A nanobody for an Alteromonadales STAS-like domain

How does a binder hold a helical surface where charged side chains surround a few greasy ones? Lysines and acids need polar partners or water, while leucine, isoleucine and methionine favor close nonpolar cover. That is the problem posed by this STAS-like domain-containing protein from Alteromonadales. Nothing here comes from an assay: every structure and every effect on binding is a model's prediction.

Target sequence: MSEGIMEYKINLAKDFSEFPFGRYKDTDGEFTGEAFREDHLRPILIKIKSEDTLLIDLADVAIGIGSSFLNESFAGAVKKGYIDKESFLKILKIKCDDDLYEKEIKEYIIDATMNKNARS

Starting nanobody: EVQLLESGGGLVQPGGSLRLSCAASGRIGSILLLAWFRQAPGKERELVSEISVRGNTNYADSVKGRFTISRDNSKNTLYLQMNSLKPEDTAVYYCNAIMLEGSDTNNYWGQGTLVTVSS

Here is the predicted structure of the unmutated complex.
């Protein structure tokens, strides 16, 4: 019985950090793309269904989110196999004042498996 | 609404070359991914090659080294250069685009162009 559609939400600033930075926990501090991926994205992505949505709200982050953070968190989820790129593009929504982060994030997701032979 | 139109298919002898084109028209959003698929008689549609907006590419193992995907960003046109063609390459070739349109990610397909490789 999976009649209920789940609308998952994460506010990056409030739920993780106002100053997310860097790629790896062991070299870049506490609030990295790896940390966000493992602690916040993974628990949702491994159980999310095709009719569900995941909203990532970026509006309250204090200043610029780095490309290393976005790539390691979002593209990293695809590389780790937590979700395939087509499913991720379907369920993922990005809330921000402009669409530049959404485009950047979705481009990273697309490129995560570009060295593979198939696109499903 | 986006329309994709393939051209450049035809009959060619083994070892020959063809260049496929796919022109995008209509209200074109932000392109995320462009691809060529093909479907041979009695077989399922398969990915041939894809190119991201950042220029990264993938190729099916069966076409690596023989086919080259490219795009002309100024003309919204996708190309597939097919060299050293084999009878096994005979198929209808389809253009595919994934576009970001507002907050929606939409998938578009062309109607296909036939490539026949036969002596």
């Amino acid at each position: 019985m999976s009649e209920g559609i789940m609308e998952y939400k994460i506010n990056l600033a409030k739920d993780f950090s106002e100053f997310p930075f860097g790629r790896y926990k062991d070299t870049d501090g506490e609030f990295t793309g790896e940390a966000f991926r493992e602690d916040h994205l993974r628990p949702i992505l491994i159980k999310i269904k095709s009719e569900d949505t995941l909203l990532i709200d970026l509006a309250d982050v204090a200043i610029g989110i780095g490309s290393s953070f976005l790539n390691e968190s979002f593209a990293g989820a695809v590389k780790k196999g937590y979700i395939d790129k087509e499913s991720f593009l379907k369920i993922l929504k990005i809330k921000c004042d402009d669409d530049l982060y959404e485009k950047e994030i979705k481009e990273y997701i697309i490129d995560a498996t570009m060295n593979k032979n198939a696109r499903s | 609404e986006v329309q994709l139109l393939e051209s450049g298919g035809g009959l060619v002898q083994p070892g020959g070359s063809l260049r496929l084109s796919c022109a995008a028209s209509g209200r074109i959003g932000s392109i995320l991914l462009l691809a060529w698929f093909r479907q041979a008689p009695g077989k399922e549609r398969e990915l041939v090659s894809e190119i991201s907006v950042r220029g990264n590419t993938n190729y099916a193992d069966s076409v690596k080294g023989r086919f080259t995907i490219s795009r002309d960003n100024s003309k919204n046109t996708l190309y597939l250069q097919m060299n050293s063609l084999k009878p096994e390459d005979t198929a209808v070739y389809y253009c595919n685009a994934i576009m970001l349109e507002g907050s929606d990610t939409n998938n578009y397909w062309g109607q296909g162009t036939l490539v026949t490789v036969s002596s």

Numbering runs sequentially along each chain, without an antibody scheme. Edits always name binder residues.

The starting design is the current lead at the outset. Its CDR1 leucines rest on target I110, its CDR2 forms salt bridges with target K85 and D111 and covers M114, and its CDR3 meets target K93, E102, K103 and K106.

1. Q: Is N107T likely to hurt the interaction with the target?
A: No, it is predicted to help, and the variant becomes the current lead. Neither side chain at this CDR3 position keeps a steady target contact. Binder N56 newly packs against target N115, so the benefit may be indirect.

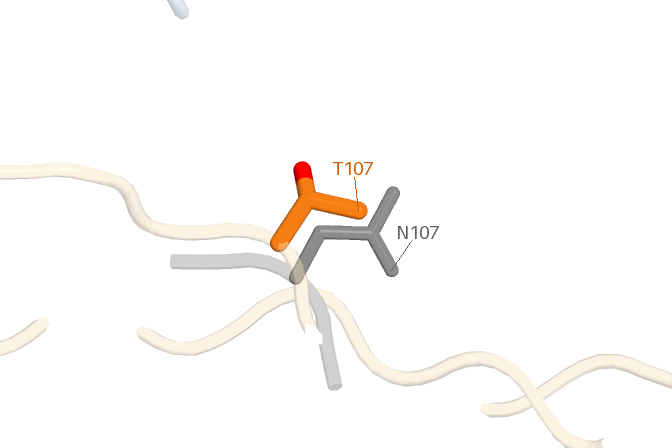
N107T, with no target residue near enough to draw; close-ups show old side chains in gray, new ones in orange and target residues in blue. These views use one predicted model apiece and draw its polar contacts as dashes; the description keeps to bonds found in a majority of the models.

2. Q: Does L33F make the binder stick better?
A: No, predicted binding is far worse, and the edit is dropped. In CDR1, L33 lies against target I110 and M114; with phenylalanine, no reliable binding arrangement emerges. Both are hydrophobic, so the rigid ring probably fits this space poorly.

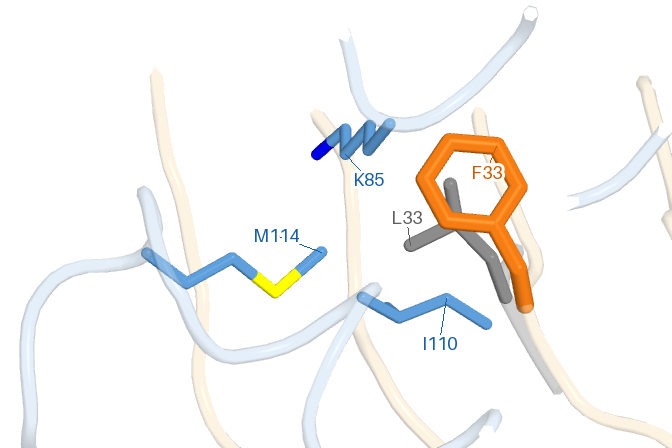
L33F with target K85, I110 and M114.

3. Q: Does T105E compromise binding?
A: Yes, severely in the model, so threonine stays. In CDR3, T105 touches target L89 and hydrogen-bonds to K106, whereas the variant cannot be placed with confidence. A nearby lysine might seem to invite glutamate, but a longer, charged side chain may be costly beside the leucine.

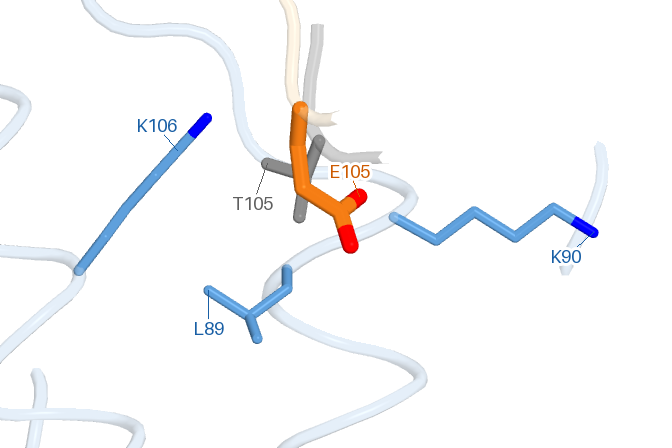
T105E with target L89, K90 and K106.

4. Q: Is L32I a gain-of-affinity edit?
A: No, predicted affinity falls sharply, and it is discarded. L32 in CDR1 packs against target K106 and I110, while the isoleucine variant has no convincing docked position. The two are isomers, which suggests that branching next to the backbone spoils the fit.

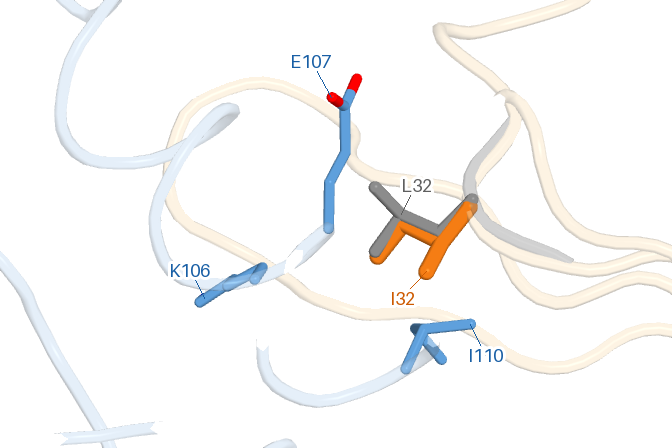
L32I, overlaid on the earlier design's pose, with target K106, E107 and I110.

5. Q: Would S103H hurt the binder's grip?
A: No, it is expected to improve it, giving a new current lead. The CDR3 serine only grazes target K93, E102 and K106. Histidine both packs against E102 and hydrogen-bonds to it, plausibly because its polar ring reaches farther.

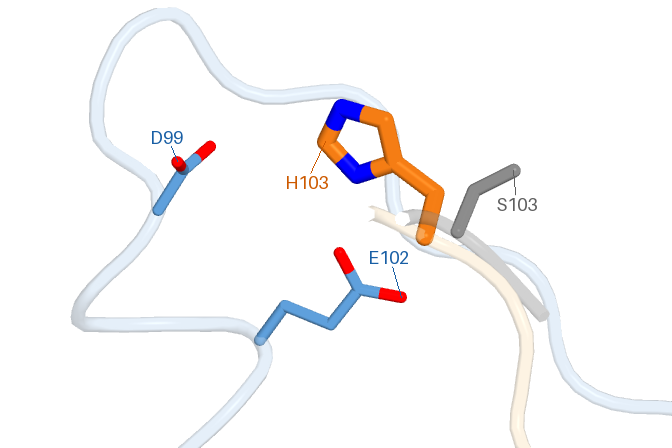
S103H with target D99 and E102.

6. Q: Are G55T and N56S together likely to hurt the interaction?
A: Yes, they likely do, and neither is kept. In CDR2, G55 makes a backbone hydrogen bond to target N117, which T55 loses. N56 hydrogen-bonds to target D111 and the N117 backbone and lies along M114 to K116; the shorter serine retains only packing on M114. Either loss could be responsible.

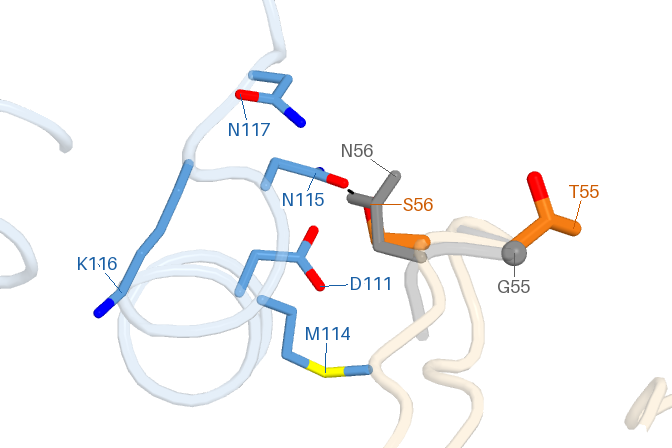
N56S and G55T with target D111, M114, N115, K116 and N117.

7. Q: Does T105F make the binder stick better?
A: No, modelled binding is much worse, and the current lead stands. Threonine hydrogen-bonds to target K106, while phenylalanine leaves the complex without a trustworthy pose. Taken with glutamate, this suggests little room for a large side chain.

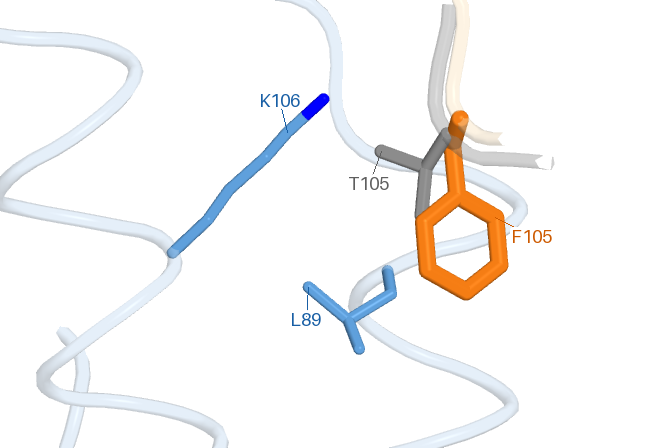
T105F with target L89 and K106.

8. Q: Does T57I compromise binding?
A: No, predicted binding is about the same, though without a gain the edit is not adopted. The backbone hydrogen bond from this CDR2 residue to target N115 disappears, and isoleucine just brushes M114, N115 and A118. Binder L100 also loses its packing on target E102. Neither lost contact appears essential.

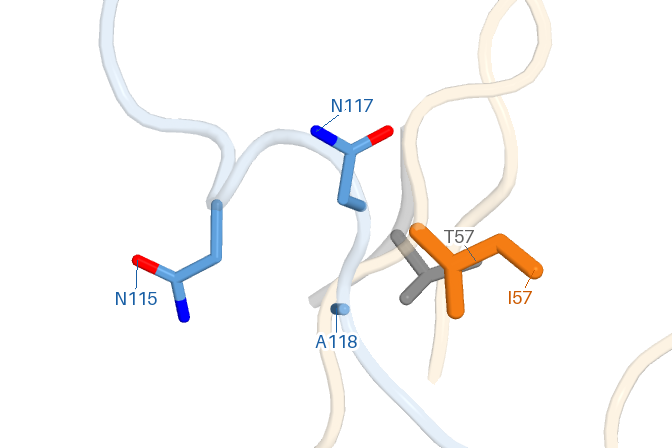
T57I with target N115, N117 and A118.

9. Q: Is G55D with N58R a gain-of-affinity pair?
A: No, computed affinity drops steeply, and both are rejected. D55 loses glycine's backbone bond to target N117. Nearby in CDR2, N58 skims target T113 and N115, and arginine skims only T113. Binder L32, L33 and N56 lose packing on target I110, M114 and N115, respectively. The loop may need glycine's flexibility, but neither edit is tested alone.

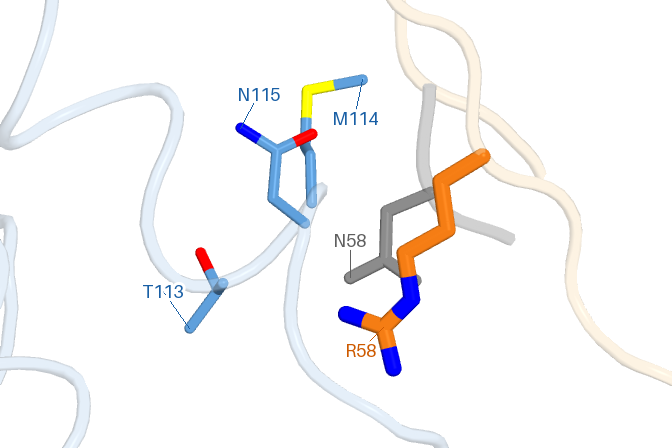
N58R with target T113, M114 and N115.

10. Q: Would L32V, L33V and T105S together hurt the grip?
A: Yes, they are predicted to weaken it, so none carries forward. V32 still covers target I110, but V33 loses M114 and hardly reaches K85 or I110. S105 trades the hydrogen bond to target K106 for packing on L89. The binder shifts, gaining contacts with target E86 and T113 while its CDR2 gives up contacts with E107, D111 and M114. The smaller side chains may collectively seat it less well.

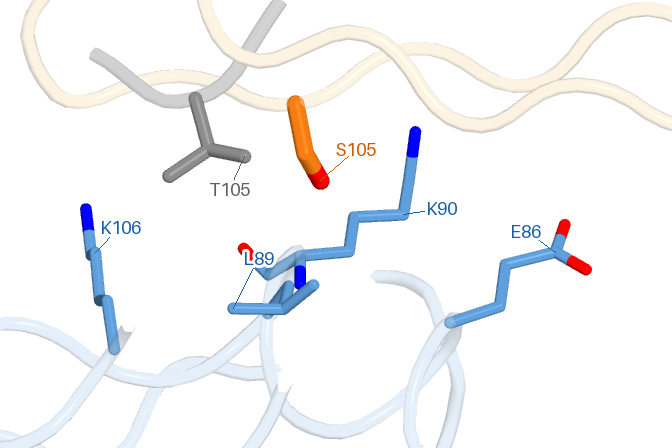
T105S with target E86, L89, K90 and K106.

11. Q: Is T105V likely to hurt the interaction?
A: No, it probably stays about the same, and the current lead is unchanged. Valine packs against target K106 instead of hydrogen-bonding to it, and binder N58 gains a hydrogen bond to the target N115 backbone. Valine resembles threonine in shape, so fit seems more important than the hydroxyl.

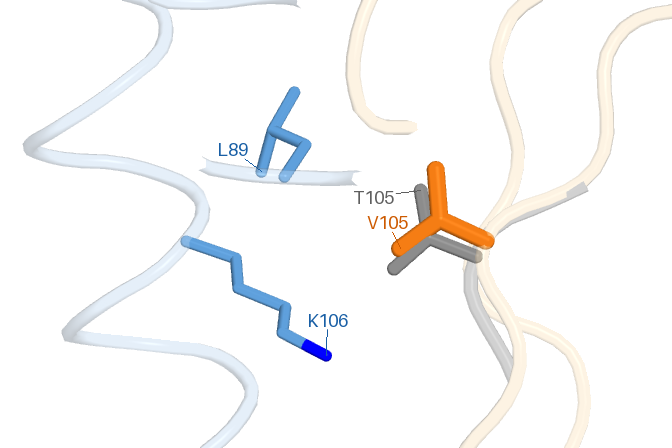
T105V with target L89 and K106.

12. Q: Do V53G, T57F and T105V together make the binder stick better?
A: Yes, predicted binding improves, and all three enter the current lead. In CDR2, G53 gives up packing on target E107, which binder R54 takes over. F57 loses the backbone bond to target N115 and lightly touches M114, N115 and A118. V105 exchanges its hydrogen bond for packing on target L89 and K106. T105V alone makes little difference, hinting at CDR2 or the combination, but credit cannot be assigned.

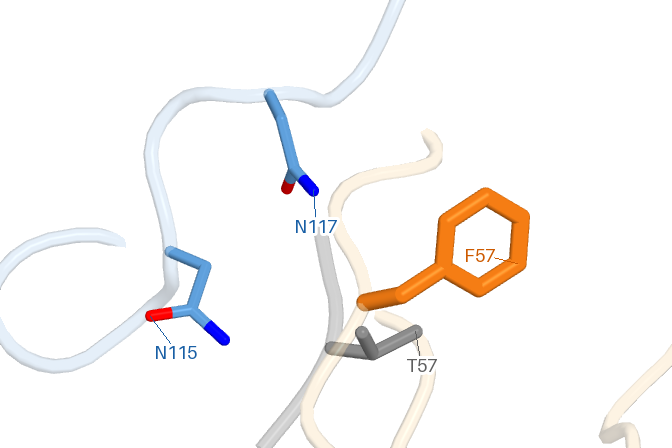
T57F with target N115 and N117.

13. Q: Do F57I, V105T and N106D together compromise binding?
A: Yes, in the model they do, and they are set aside. I57 loses phenylalanine's light contacts, while T105 keeps packing on target L89 and regains the K106 hydrogen bond. CDR3 position 106 has no steady contact before or after. Binder H103 stops packing on target E102. The contacts single out no cause.

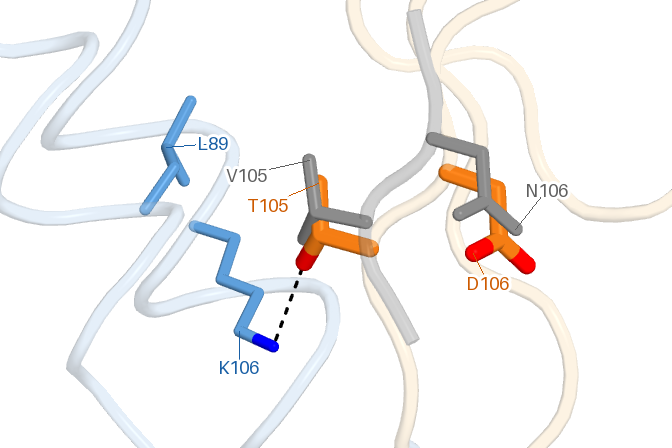
V105T and N106D with target L89 and K106.

14. Q: Is L100Y a gain-of-affinity edit?
A: No, predicted affinity is greatly reduced, so leucine remains. L100 in CDR3 rests against target E102 and K103, whose carbon stems offer nonpolar surface. Tyrosine yields no dependable pose, perhaps because its ring is too bulky.

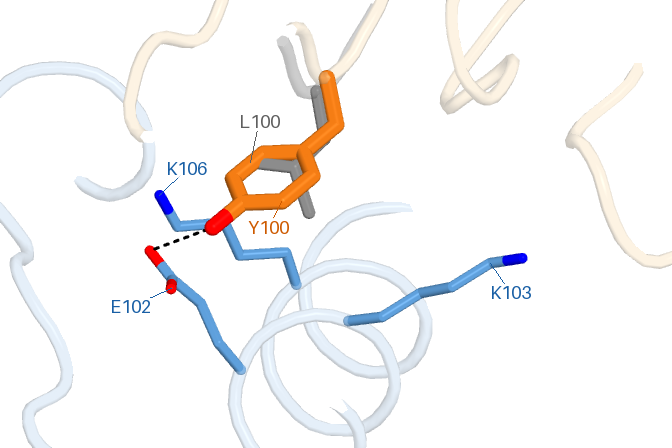
L100Y with target E102, K103 and K106.

15. Q: Would S30F with N56Y hurt the grip?
A: No, the pair is expected to improve it and forms the current lead. In CDR1, F30 extends serine's contact with target K103 to E107, which binder L32 now also touches. Y56 loses the hydrogen bond to target D111 and the contact with A118, but packs across D111, M114, K116 and R119. Binder R54 and G55 gain backbone hydrogen bonds with target R119 and S120, while H103 loses packing on E102. Broad rings plausibly suit these long side chains, though their contributions are not separated.

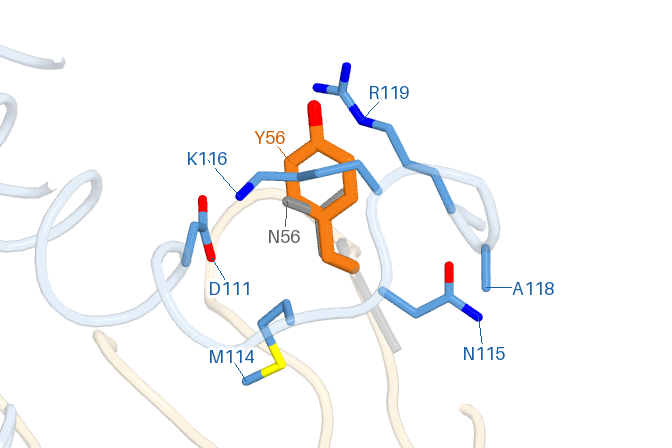
N56Y with target D111, M114, N115, K116, A118 and R119.

16. Q: Is F30N likely to hurt the interaction?
A: Yes, it likely does, so phenylalanine stays. Asparagine retains target K103, but both it and binder L32 lose contact with target E107. This single edit suggests that the ring contributes by spanning both target residues.

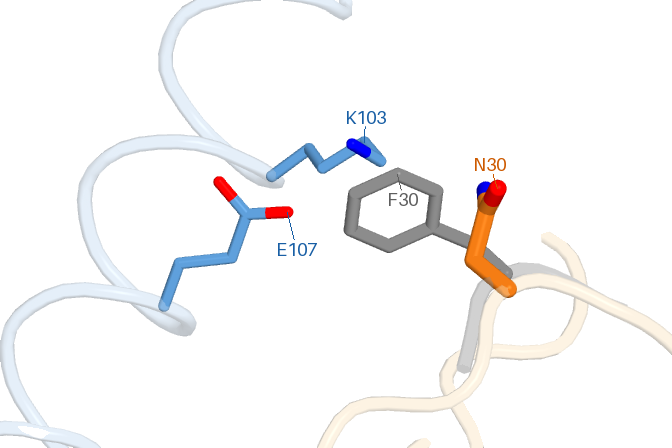
F30N with target K103 and E107.

The best design comes from round 15 and carries S30F, V53G, N56Y, T57F, S103H, T105V and N107T. It is predicted to bind far better than the start, with a confidently modelled interface.

Final nanobody: EVQLLESGGGLVQPGGSLRLSCAASGRIGFILLLAWFRQAPGKERELVSEISGRGYFNYADSVKGRFTISRDNSKNTLYLQMNSLKPEDTAVYYCNAIMLEGHDVNTYWGQGTLVTVSS

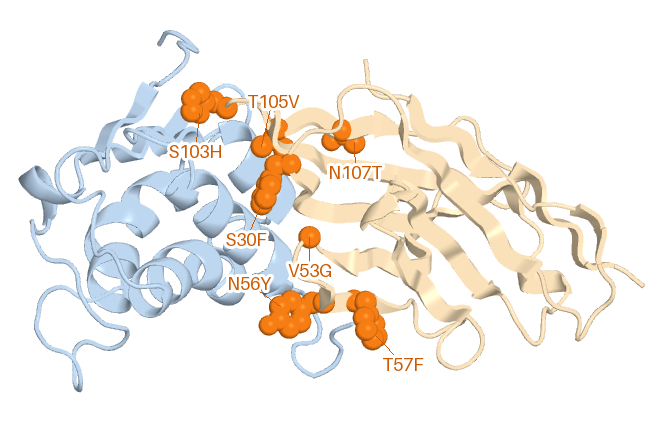
The final complex, with the target pale blue, the binder pale orange and side chains that differ from the start as orange spheres.

What does this target want? The predictions favor nonpolar cover along its helical face: binder F30 over target K103 and E107, leucines at 32 and 33 over I110, and L100 against E102 and K103. Binder position 105 suits compact valine or threonine beside target L89 and K106.

Polar partners complete the modelled interface: binder E50 with target K85, S52 and R54 with D111, and H103 with E102. Along the target's C-terminal loop, the favored design uses G55, aromatic Y56 and F57, and N58, combining packing with backbone hydrogen bonds, although those preferences rest on grouped edits.

The predictions argue against aromatic rings at binder positions 33, 100 and 105, glutamate at 105, isoleucine at 32 and asparagine at 30. Less certainly, they discourage replacing G55 or shrinking the CDR1 leucines.